Target: DUF2283 domain-containing protein from Chloroflexota, possibly one domain of a longer chain: MKVRYDREADILVIEWLPGGVIDHAEHTGSLIAHFTADGRLVLLEILDARRFLAQVLQAALQGEGVLT

Starting binder, a nanobody, numbered sequentially along the chain: QVQLQESGGGLVQAGGSLRLSCAASGSLSSFYFVGWYRQAPGKEREFVAGIWWFGGTKYADSVKGRFTISRDNAKNTVYLQMNSLKPEDTAVYYCAVVDYISDDFRPGDPEDYDYWGQGTQVTVSS

Backbone model:
């Protein structure tokens, strides 16, 4: 899994299946998912990435754990 | 409106090389995907190669290893380098772009593209 951040567009690009052949993409909300013909996820674009990451980090920091 | 202009077509001997260019009026930095299609006489238009804004590429099996797509954002141009050309590569080559993706997109579906160029002829002699 490779992760790249485009600072100008504020998009995270996550390469889930390196070398996978993209057949089609589906855009839902802040996500664009790219799939092979048989439905395997190849690559994910996360739009508005700073907002997404802030929400994920906030949830992780507020989660129940031994370290705070 | 976006206007696309292909160039670089011509006549070449089998085994030779050509480089096609696709230039756009307006900014290419906003294009989601740029693709090349080709159409031989009596055949359906077929996908050749394409490049996403994030730099990922896709190639038709028939051209893999011989053709290379690249983008120069400073020149607002996409290139298709065609090496080891064969007579079956003879066709009119079209540049096409996707400006914005609002739901689904398939690189191999011509109906998913927003703008098309007029085409440039590539002829490969045996």
């Amino acid at each position: 899994m490779k992760v790249r951040y485009d600072r100008e567009a504020d998009i995270l690009v996550i390469e889930w299946l390196p070398g996978g052949v993209i057949d089609h993409a589906e855009h839902t909300g802040s996500l664009i998912a790219h799939f092979t013909a048989d439905g395997r996820l190849v690559l994910l674009e996360i739009l508005d990435a700073r907002r997404f990451l802030a929400q994920v980090l906030q949830a992780a920091l507020q989660g129940e754990g031994v370290l705070t | 409106q976006v206007q696309l202009q292909e160039s670089g077509g011509g006549l070449v001997q089998a085994g030779g090389s050509l480089r096609l260019s696709c230039a756009a009026s307006g900014s290419l930095s906003s294009f989601y995907f740029v693709g090349w299609y080709r159409q031989a006489p009596g055949k359906e238009r077929e996908f050749v190669a394409g490049i996403w804004w994030f730099g990922g590429t896709k190639y038709a099996d028939s051209v893999k290893g011989r053709f290379t797509i690249s983008r120069d954002n400073a020149k607002n141009t996409v290139y298709l380098q065609m090496n080891s050309l064969k007579p079956e590569d003879t066709a009119v080559y079209y540049c096409a772009v996707v400006d914005y993706i609002s739901d689904d997109f398939r690189p191999g579906d011509p109906e998913d593209y927003d703008y098309w160029g007029q085409g440039t002829q590539v002829t490969v002699s045996s």

Every effect on binding reported here, like every structure, was computed with a model of the interface; nothing was measured at the bench.

## Round 1: Phe54 to Tyr

In our computational screen, Phe54 to Tyr was predicted to weaken binding by a wide margin, so the starting design was kept. Phe54 sits in the binder's CDR2. Its ring lay against the target's His34, Leu43 and Glu45, while its backbone hydrogen-bonded to the target's Arg4. Tyrosine keeps the aromatic ring and adds a hydroxyl. The model could not place this variant with confidence, so its new contacts can't be read. A likely reason is that the added polar group sat poorly in a spot that had suited a purely nonpolar ring.

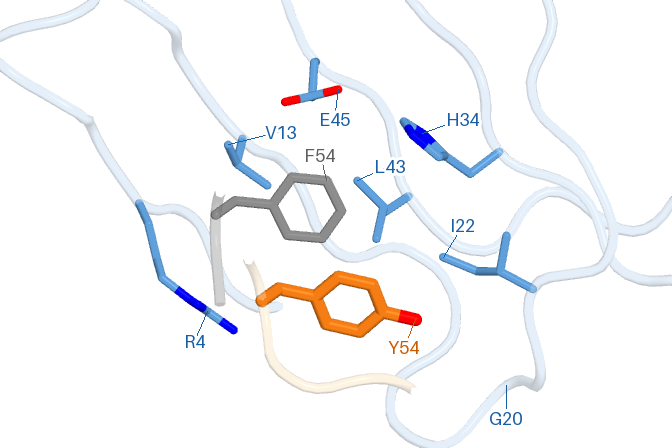
Phe54 to Tyr in close-up, with the old side chain in gray, the new one in orange and the target's Arg4, Val13, Gly20, Ile22, His34, Leu43 and Glu45 in blue. In every panel, a dashed line is a polar contact in that particular model; some don't hold up in repeat predictions, and the text doesn't count them.

## Round 2: Tyr32 to Val

If Tyr32 to Val were made, binding of this binder to the target would probably be badly compromised. The mutation was not carried forward. Tyr32, in CDR1, did two jobs in the working design: its ring packed against the target's Ile32 and Glu45, and it hydrogen-bonded to His34 and Glu45. Valine is smaller and has no side-chain group able to hydrogen-bond. The modelled complex came back without a trustworthy arrangement, but the loss of both the ring and its polar group probably contributed.

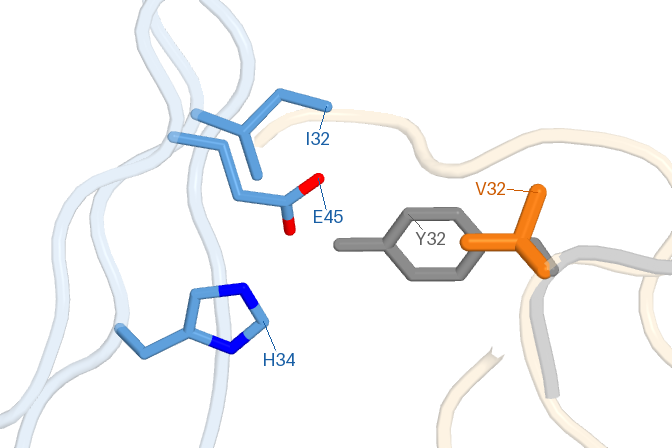
Tyr32 to Val, the variant laid onto the earlier design's pose, near the target's Ile32, His34 and Glu45.

## Round 3: Ile101 to Thr

Ile101 to Thr, compared with the running best, is predicted to preserve affinity for the target, with the two ranked about level. The working design stayed as it was. Ile101, in CDR3, had packed on the target's His27 and Ile32, and its backbone had hydrogen-bonded to His27. Thr101 held no steady contact with the target.

Other parts of the interface shifted too. Tyr32 lost its hydrogen bond to Glu45 and its packing there, and Lys58 gave up its hydrogen bond to the backbone of Ile22. In exchange, Lys58 formed a salt bridge with the target's Asp23, Phe54 packed on Ile22, and Tyr100 packed on Ile32. These gains may have offset the losses.

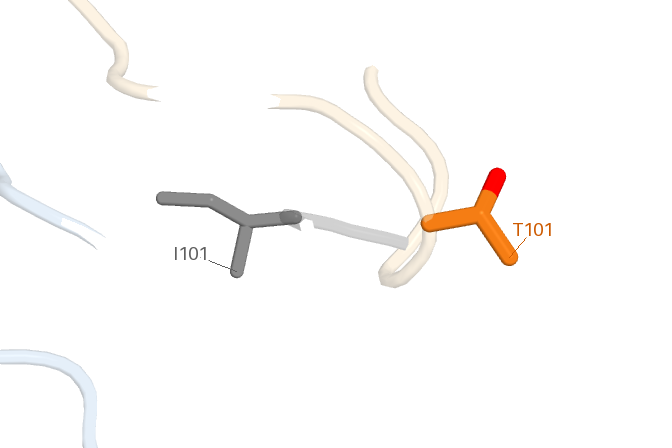
Ile101 to Thr, the old binder laid onto the new pose, with no target residue close enough to be drawn.

## Round 4: Trp53 to Met

Looked at Trp53 to Met today. Predicted call: reduces binding, and strongly. The mutation was dropped. Trp53, in CDR2, had covered the target's Asp6, Ile11, Val13 and Glu45, and had also hydrogen-bonded to Glu45. Methionine is nonpolar and flexible, with no ring and no hydrogen-bond donor to offer that glutamate. No reliable placement emerged for the variant. The likeliest explanation is that methionine could replace neither the broad aromatic surface nor the polar link to Glu45.

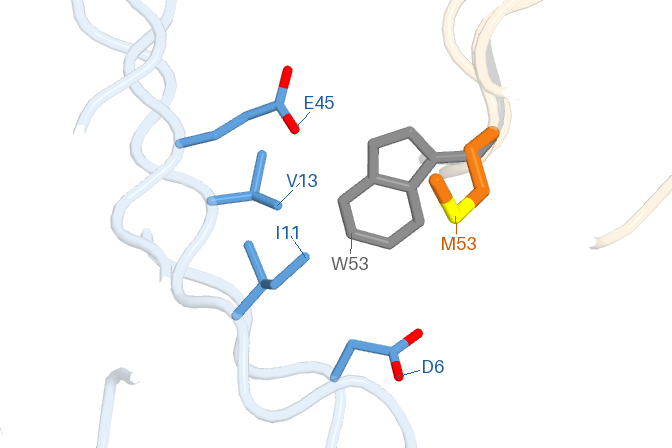
Trp53 to Met, the variant laid onto the earlier design's pose, beside the target's Asp6, Ile11, Val13 and Glu45.

## Round 5: Trp52 to Tyr with Ser102 to Asp

In the variant carrying Trp52 to Tyr and Ser102 to Asp, the bond with the target is predicted to be far weaker than in the running best. Neither mutation was kept. Trp52, in CDR2, had packed on the target's Ile22 and His34. Ser102, in CDR3, had only grazed His27. The model gave no dependable position for either new residue. Tyrosine offers a smaller ring than tryptophan, and aspartate brings a negative charge, but this pair alone can't show how much each change mattered.

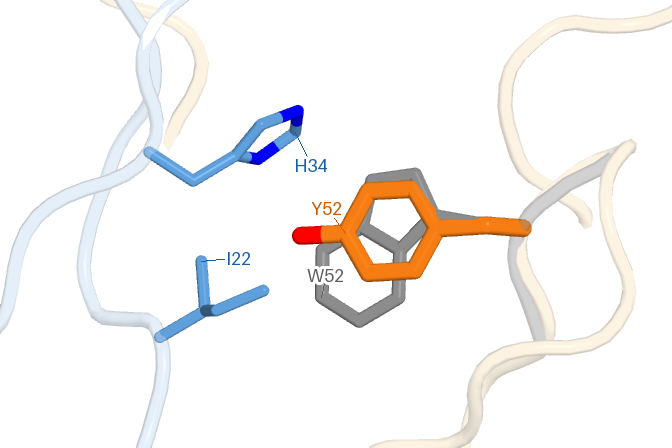
Trp52 to Tyr, the variant laid onto the earlier design's pose, near the target's Ile22 and His34.

## Round 6: Tyr32 to Asn

The thing to know about Tyr32 to Asn is that it greatly weakens the interaction with the target, according to the prediction. The working design was retained. Where valine had removed the polar group at this CDR1 position, asparagine kept a polar side chain but lost the aromatic ring. The tyrosine had packed on the target's Ile32 and Glu45 and hydrogen-bonded to His34 and Glu45. The variant's pose was again too uncertain to interpret. Taken with the valine result, this suggests that hydrogen-bonding ability without the ring was not enough here.

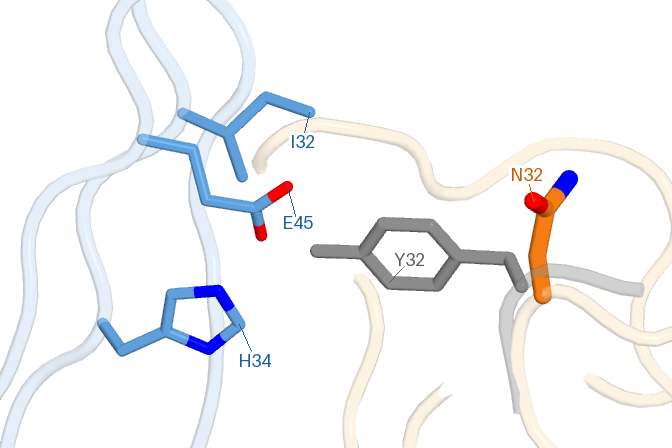
Tyr32 to Asn, the variant laid onto the earlier design's pose, with the target's Ile32, His34 and Glu45.

## Round 7: Trp52 to Asn with Ser102 to Lys

In our computational screen, Trp52 to Asn together with Ser102 to Lys was predicted to weaken binding severely, and the pair was set aside. At position 52 a large aromatic side chain, packed on the target's Ile22 and His34, gave way to a small polar one. At position 102 a serine lying at the edge of His27 became a long, positively charged lysine. The model settled on no convincing arrangement. Losing the nonpolar surface against Ile22 is a plausible cause, though the lysine's share can't be separated out.

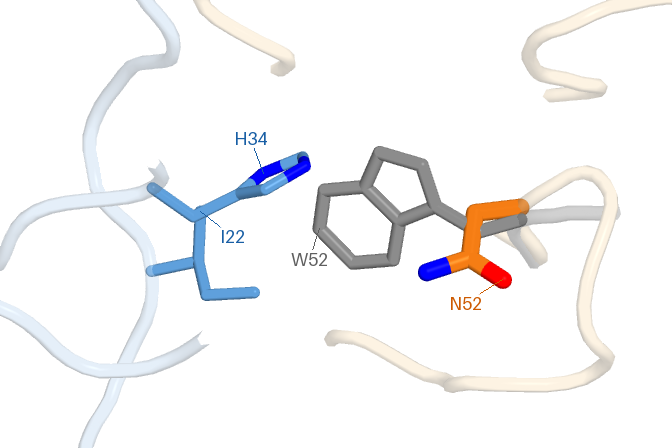
Trp52 to Asn, the variant laid onto the earlier design's pose, facing the target's Ile22 and His34.

## Round 8: Phe105 to Ile

If Phe105 to Ile were made, binding of this binder to the target would probably be heavily compromised. The working design went forward unchanged. Phe105, in CDR3, was joined to the target's Ala25 by a hydrogen bond between the two backbones. Isoleucine is also nonpolar but has no aromatic ring, and a backbone bond doesn't in itself require a particular side chain. The variant's pose was not reliable enough to show whether that bond survived. The recorded contacts therefore don't explain the size of the drop.

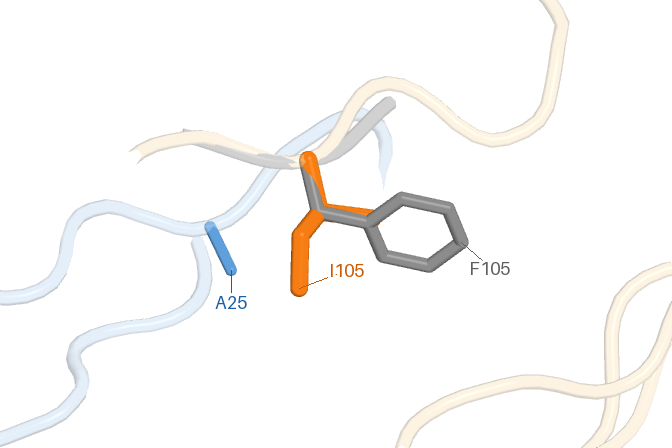
Phe105 to Ile in close-up, with the target's Ala25.

## Round 9: Trp52 to Tyr

Trp52 to Tyr, compared with the running best, is predicted to reduce affinity for the target by a large amount. It was not adopted. This was the CDR2 half of an earlier pair, now without the aspartate at 102. On its own it was still strongly unfavorable, so the aspartate was not needed for a large loss. The tryptophan had packed on the target's Ile22 and His34, while the tyrosine could not be placed with confidence. Its smaller, more polar ring may have covered that nonpolar patch less well.

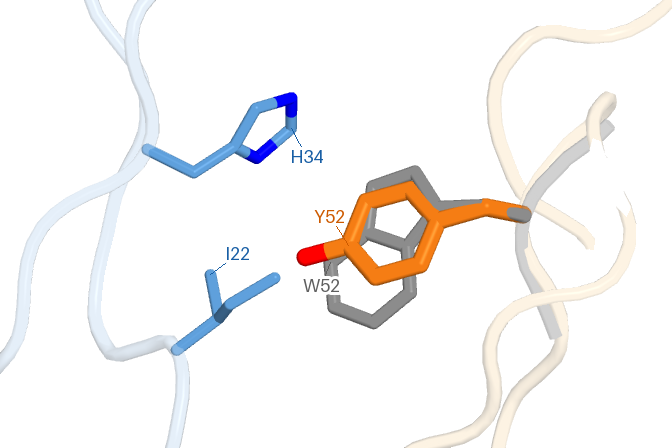
Trp52 to Tyr as a single change, the variant laid onto the earlier design's pose, near the target's Ile22 and His34.

## Round 10: Ile101 to Pro with Asp104 to Tyr

Looked at Ile101 to Pro with Asp104 to Tyr today. Predicted call: enhances binding. Both CDR3 mutations entered the working design. Pro101 kept the backbone hydrogen bond to the target's His27 but lost the isoleucine's packing on His27 and Ile32. Asp104 had scarcely met Ala25 and Glu26, whereas Tyr104 packed on His24 and Glu26.

Nearby, Phe54 gained packing on Ile22, Tyr100 gained a hydrogen bond to His27, and Phe105 packed on Ala25. Tyr32 let go of Glu45, keeping Ile32 and His34, and Arg106 no longer packed on His24. One reasonable inference is that replacing a negative charge near Glu26 with an aromatic ring helped, but the proline came with it and neither can be credited alone.

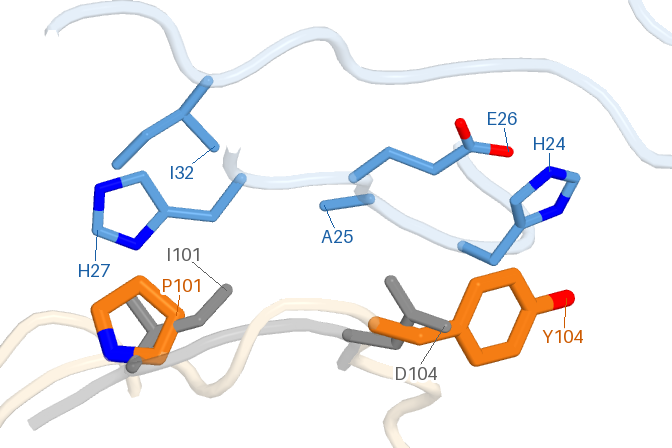
Ile101 to Pro and Asp104 to Tyr, with the target's His24, Ala25, Glu26, His27 and Ile32.

## Round 11: Asp103 to Thr with Pro107 to His

In the variant with Asp103 to Thr and Pro107 to His, the bond with the target is predicted to be much weaker than in the running best. Both changes were left out. Thr103 preserved the backbone-to-backbone hydrogen bond with the target's His27. Pro107 had lain only at the fringe of Asp23, while His107 hydrogen-bonded to the backbone of Ile22 and Asp23 and packed on both. Tyr32 also regained its contacts with Glu45, and Phe54 lost its packing on Ile22. On paper the contacts grew, so they don't account for the steep predicted loss.

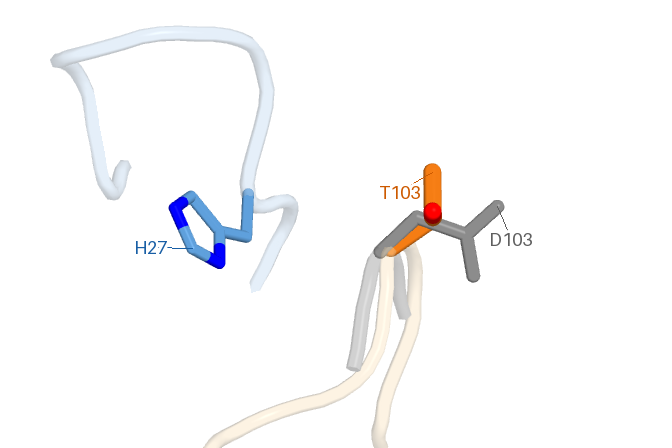
Asp103 to Thr in close-up, with the target's His27.

## Round 12: Phe105 to Ala

The thing to know about Phe105 to Ala is that it weakens the interaction with the target, on the model's reckoning. The phenylalanine stayed. In the working design it packed on the target's Ala25 as well as sharing the backbone hydrogen bond. Ala105 kept that bond but lost the packing. Tyr32 regained Glu45 and Arg106 regained packing on His24, while Tyr100 lost its hydrogen bond to His27. The likely lesson is that the backbone link alone did not make up for the missing aromatic side chain.

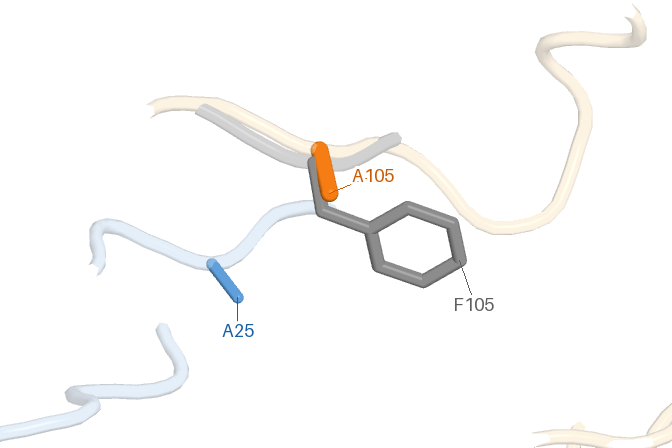
Phe105 to Ala in close-up, with the target's Ala25.

## Round 13: Trp52 to Phe

In our computational screen, Trp52 to Phe was predicted to weaken binding, and the tryptophan was kept. Phenylalanine is nonpolar and aromatic but smaller. Unlike the earlier replacements at 52, it was seen to keep the same contacts, packing on the target's Ile22 and His34, and Tyr32 even recovered its packing and hydrogen bond to Glu45. The contact list gives no reason for the decline. Tryptophan's larger surface may simply have filled the space better.

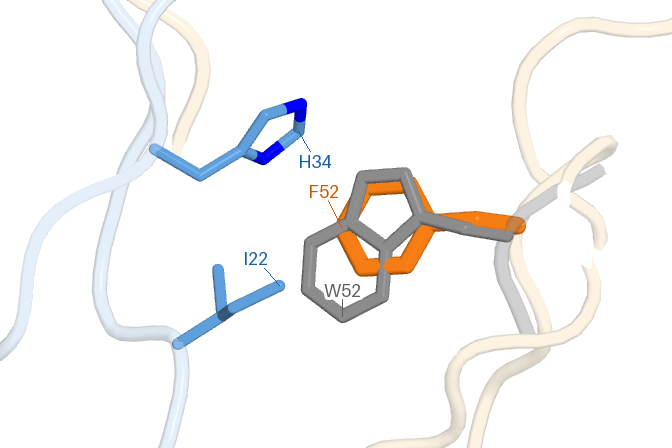
Trp52 to Phe in close-up, with the target's Ile22 and His34.

## Round 14: Phe54 to Glu with Tyr104 to Asn

If Phe54 to Glu and Tyr104 to Asn were made together, binding of this binder to the target would probably be compromised. The pair was not carried forward. Phe54 had packed on the target's Ile22, His34, Leu43 and Glu45, with its backbone bonded to Arg4. Glu54 kept only Leu43 and brought its negative charge close to Glu45, which carries the same charge. Asn104 had little more than a passing contact with Ala25 and Glu26, where Tyr104 had packed on His24 and Glu26.

Lys58 exchanged its hydrogen bond to the backbone of Ile22 for a salt bridge with Asp23, Arg106 packed on His24, and Trp53 lost its hydrogen bond to Glu45. Repulsion between the two glutamates probably hurt, though the change at 104 may have added to the loss.

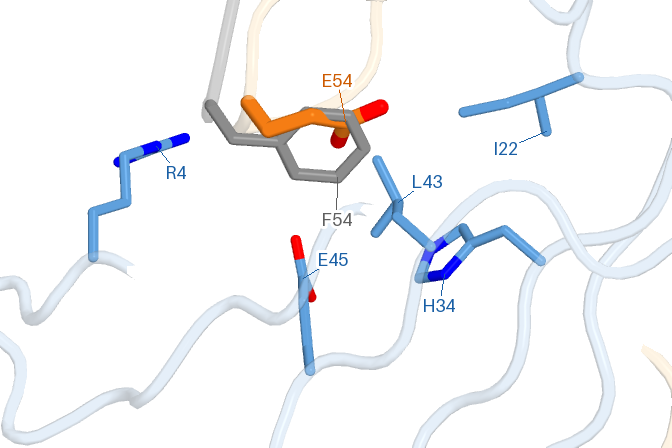
Phe54 to Glu in close-up, with the target's Arg4, Ile22, His34, Leu43 and Glu45.

## Round 15: Gly56 to Trp

Gly56 to Trp, compared with the running best, is predicted to enhance affinity for the target. It became part of the working design. Gly56, in CDR2, has no side chain and had made no steady contact. Trp56 packed on the target's Glu15, Ile22, Val42 and Leu43. Arg106 also gained packing on His24, while Phe105 lost its packing on Ala25. The gain most likely came from laying a large aromatic surface over a largely nonpolar patch that the binder had left uncovered at this position.

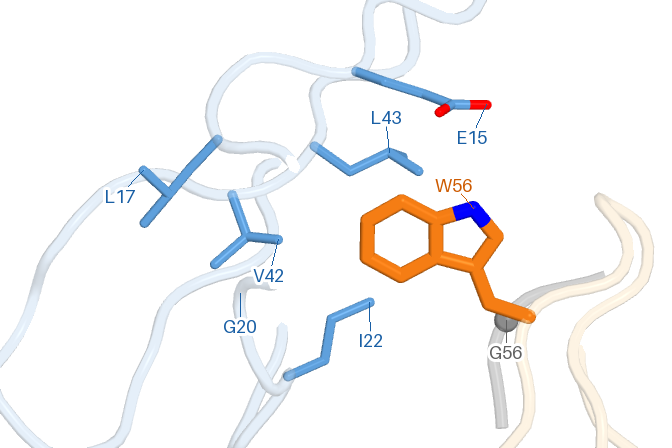
Gly56 to Trp in close-up, with the target's Glu15, Leu17, Gly20, Ile22, Val42 and Leu43.

## Round 16: Trp53 to Arg

Looked at Trp53 to Arg today. Predicted call: enhances binding. The arginine was carried forward. Trp53 had packed on the target's Asp6, Ile11, Val13 and Glu45 and hydrogen-bonded to Glu45. Arg53 packed only on Ile11, but formed a salt bridge with Glu45. Pro101 also gained packing on His27, and Phe105 packed on Ala25 again. The opposite charges of arginine and glutamate probably repaid the lost aromatic packing, something the uncharged methionine tried earlier could not do.

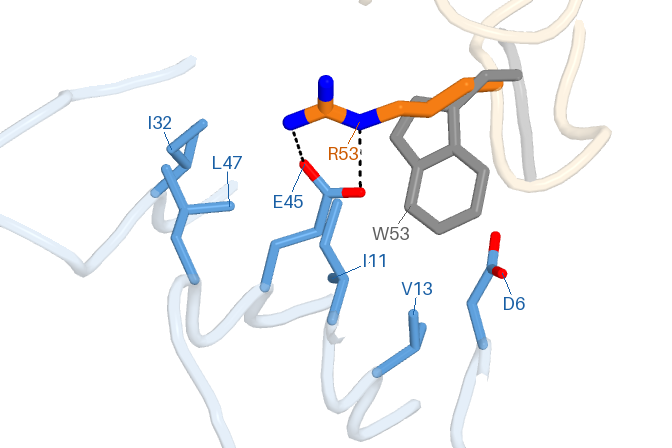
Trp53 to Arg in close-up, with the target's Asp6, Ile11, Val13, Ile32, Glu45 and Leu47.

## Round 17: Tyr32 to Lys with Phe105 to Asp

In the variant with Tyr32 to Lys and Phe105 to Asp, the bond with the target is predicted to be far weaker than in the running best. Both original residues stayed. Tyr32 had packed on the target's Ile32 and His34 and hydrogen-bonded to His34. Phe105 had packed on Ala25 and shared a backbone hydrogen bond with it. The model offered no pose worth reading for the double variant. Putting charged side chains where two aromatic rings had met nonpolar neighbors was probably costly, but the blame can't be divided between them.

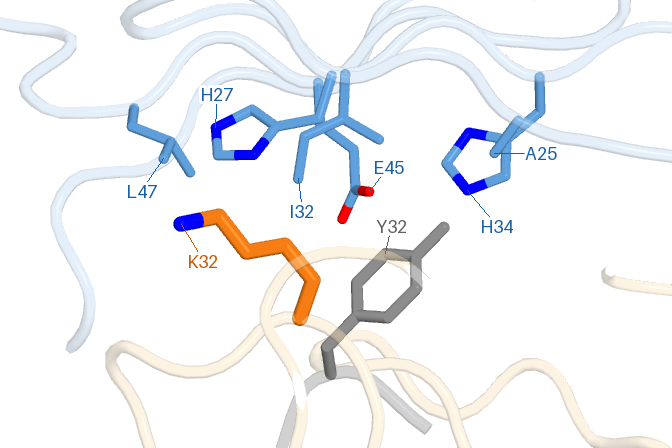
Tyr32 to Lys in close-up, with the target's Ala25, His27, Ile32, His34, Glu45 and Leu47.

## Round 18: Asp103 to Tyr

The thing to know about Asp103 to Tyr is that it leaves the interaction with the target about as it was, as far as the model can tell. The aspartate was retained. Tyr103 kept the backbone-to-backbone hydrogen bond with the target's His27, and its larger side chain added no recorded contact of its own. Phe54 gained packing on Val13 while Phe105 lost its packing on Ala25. The unchanged backbone bond may explain why so large a swap made so little difference.

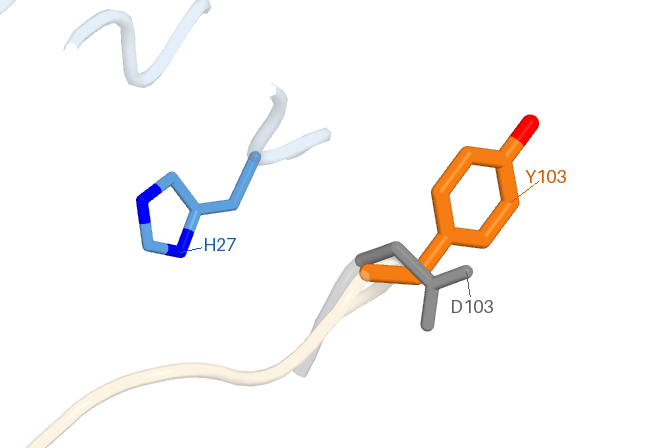
Asp103 to Tyr in close-up, with the target's His27.

## The final design

The best design overall was the one that came out of round 16, with Trp53 to Arg added to Ile101 to Pro, Asp104 to Tyr and Gly56 to Trp. It was predicted to bind far better than the starting binder, and its modelled interface was confident: QVQLQESGGGLVQAGGSLRLSCAASGSLSSFYFVGWYRQAPGKEREFVAGIWRFGWTKYADSVKGRFTISRDNAKNTVYLQMNSLKPEDTAVYYCAVVDYPSDYFRPGDPEDYDYWGQGTQVTVSS

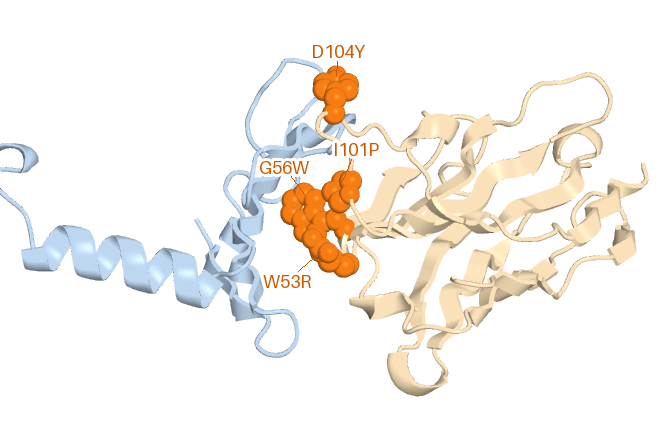
The whole final complex, with the target in pale blue, the binder in pale orange and the side chains that differ from the start as orange spheres.

## What this target wants from a binder

The predictions favor a CDR2 with broad aromatic side chains at 52, 54 and 56, set against the target's Ile22, His34 and Leu43. Tryptophan was preferred at 52, where even phenylalanine lost ground. Phenylalanine was preferred at 54, where an added hydroxyl was costly and a glutamate, tested alongside another change, also did poorly. Tryptophan at 56 made use of a surface that glycine had left open.

Position 53 faces the target's Glu45, and arginine suited it best. Position 32 favors tyrosine, which combines a ring with a hydrogen bond to His34; neither valine nor asparagine could stand in for it.

In CDR3, phenylalanine is favored at 105, beyond what its backbone bond to Ala25 provides. Proline at 101 and tyrosine at 104 did well as a pair, with their separate shares unknown. Position 103 tolerated tyrosine, apparently because its link to His27 runs through the backbone. Arg106 and Lys58 were never varied, but their contacts with Asp23 and the backbone of Ile22 look worth keeping.

The main things to avoid are negative charge near Glu45 and small or polar replacements for the aromatic residues at 32, 52 and 105. Extra contacts are no guarantee either, as the threonine and histidine pair at 103 and 107 showed.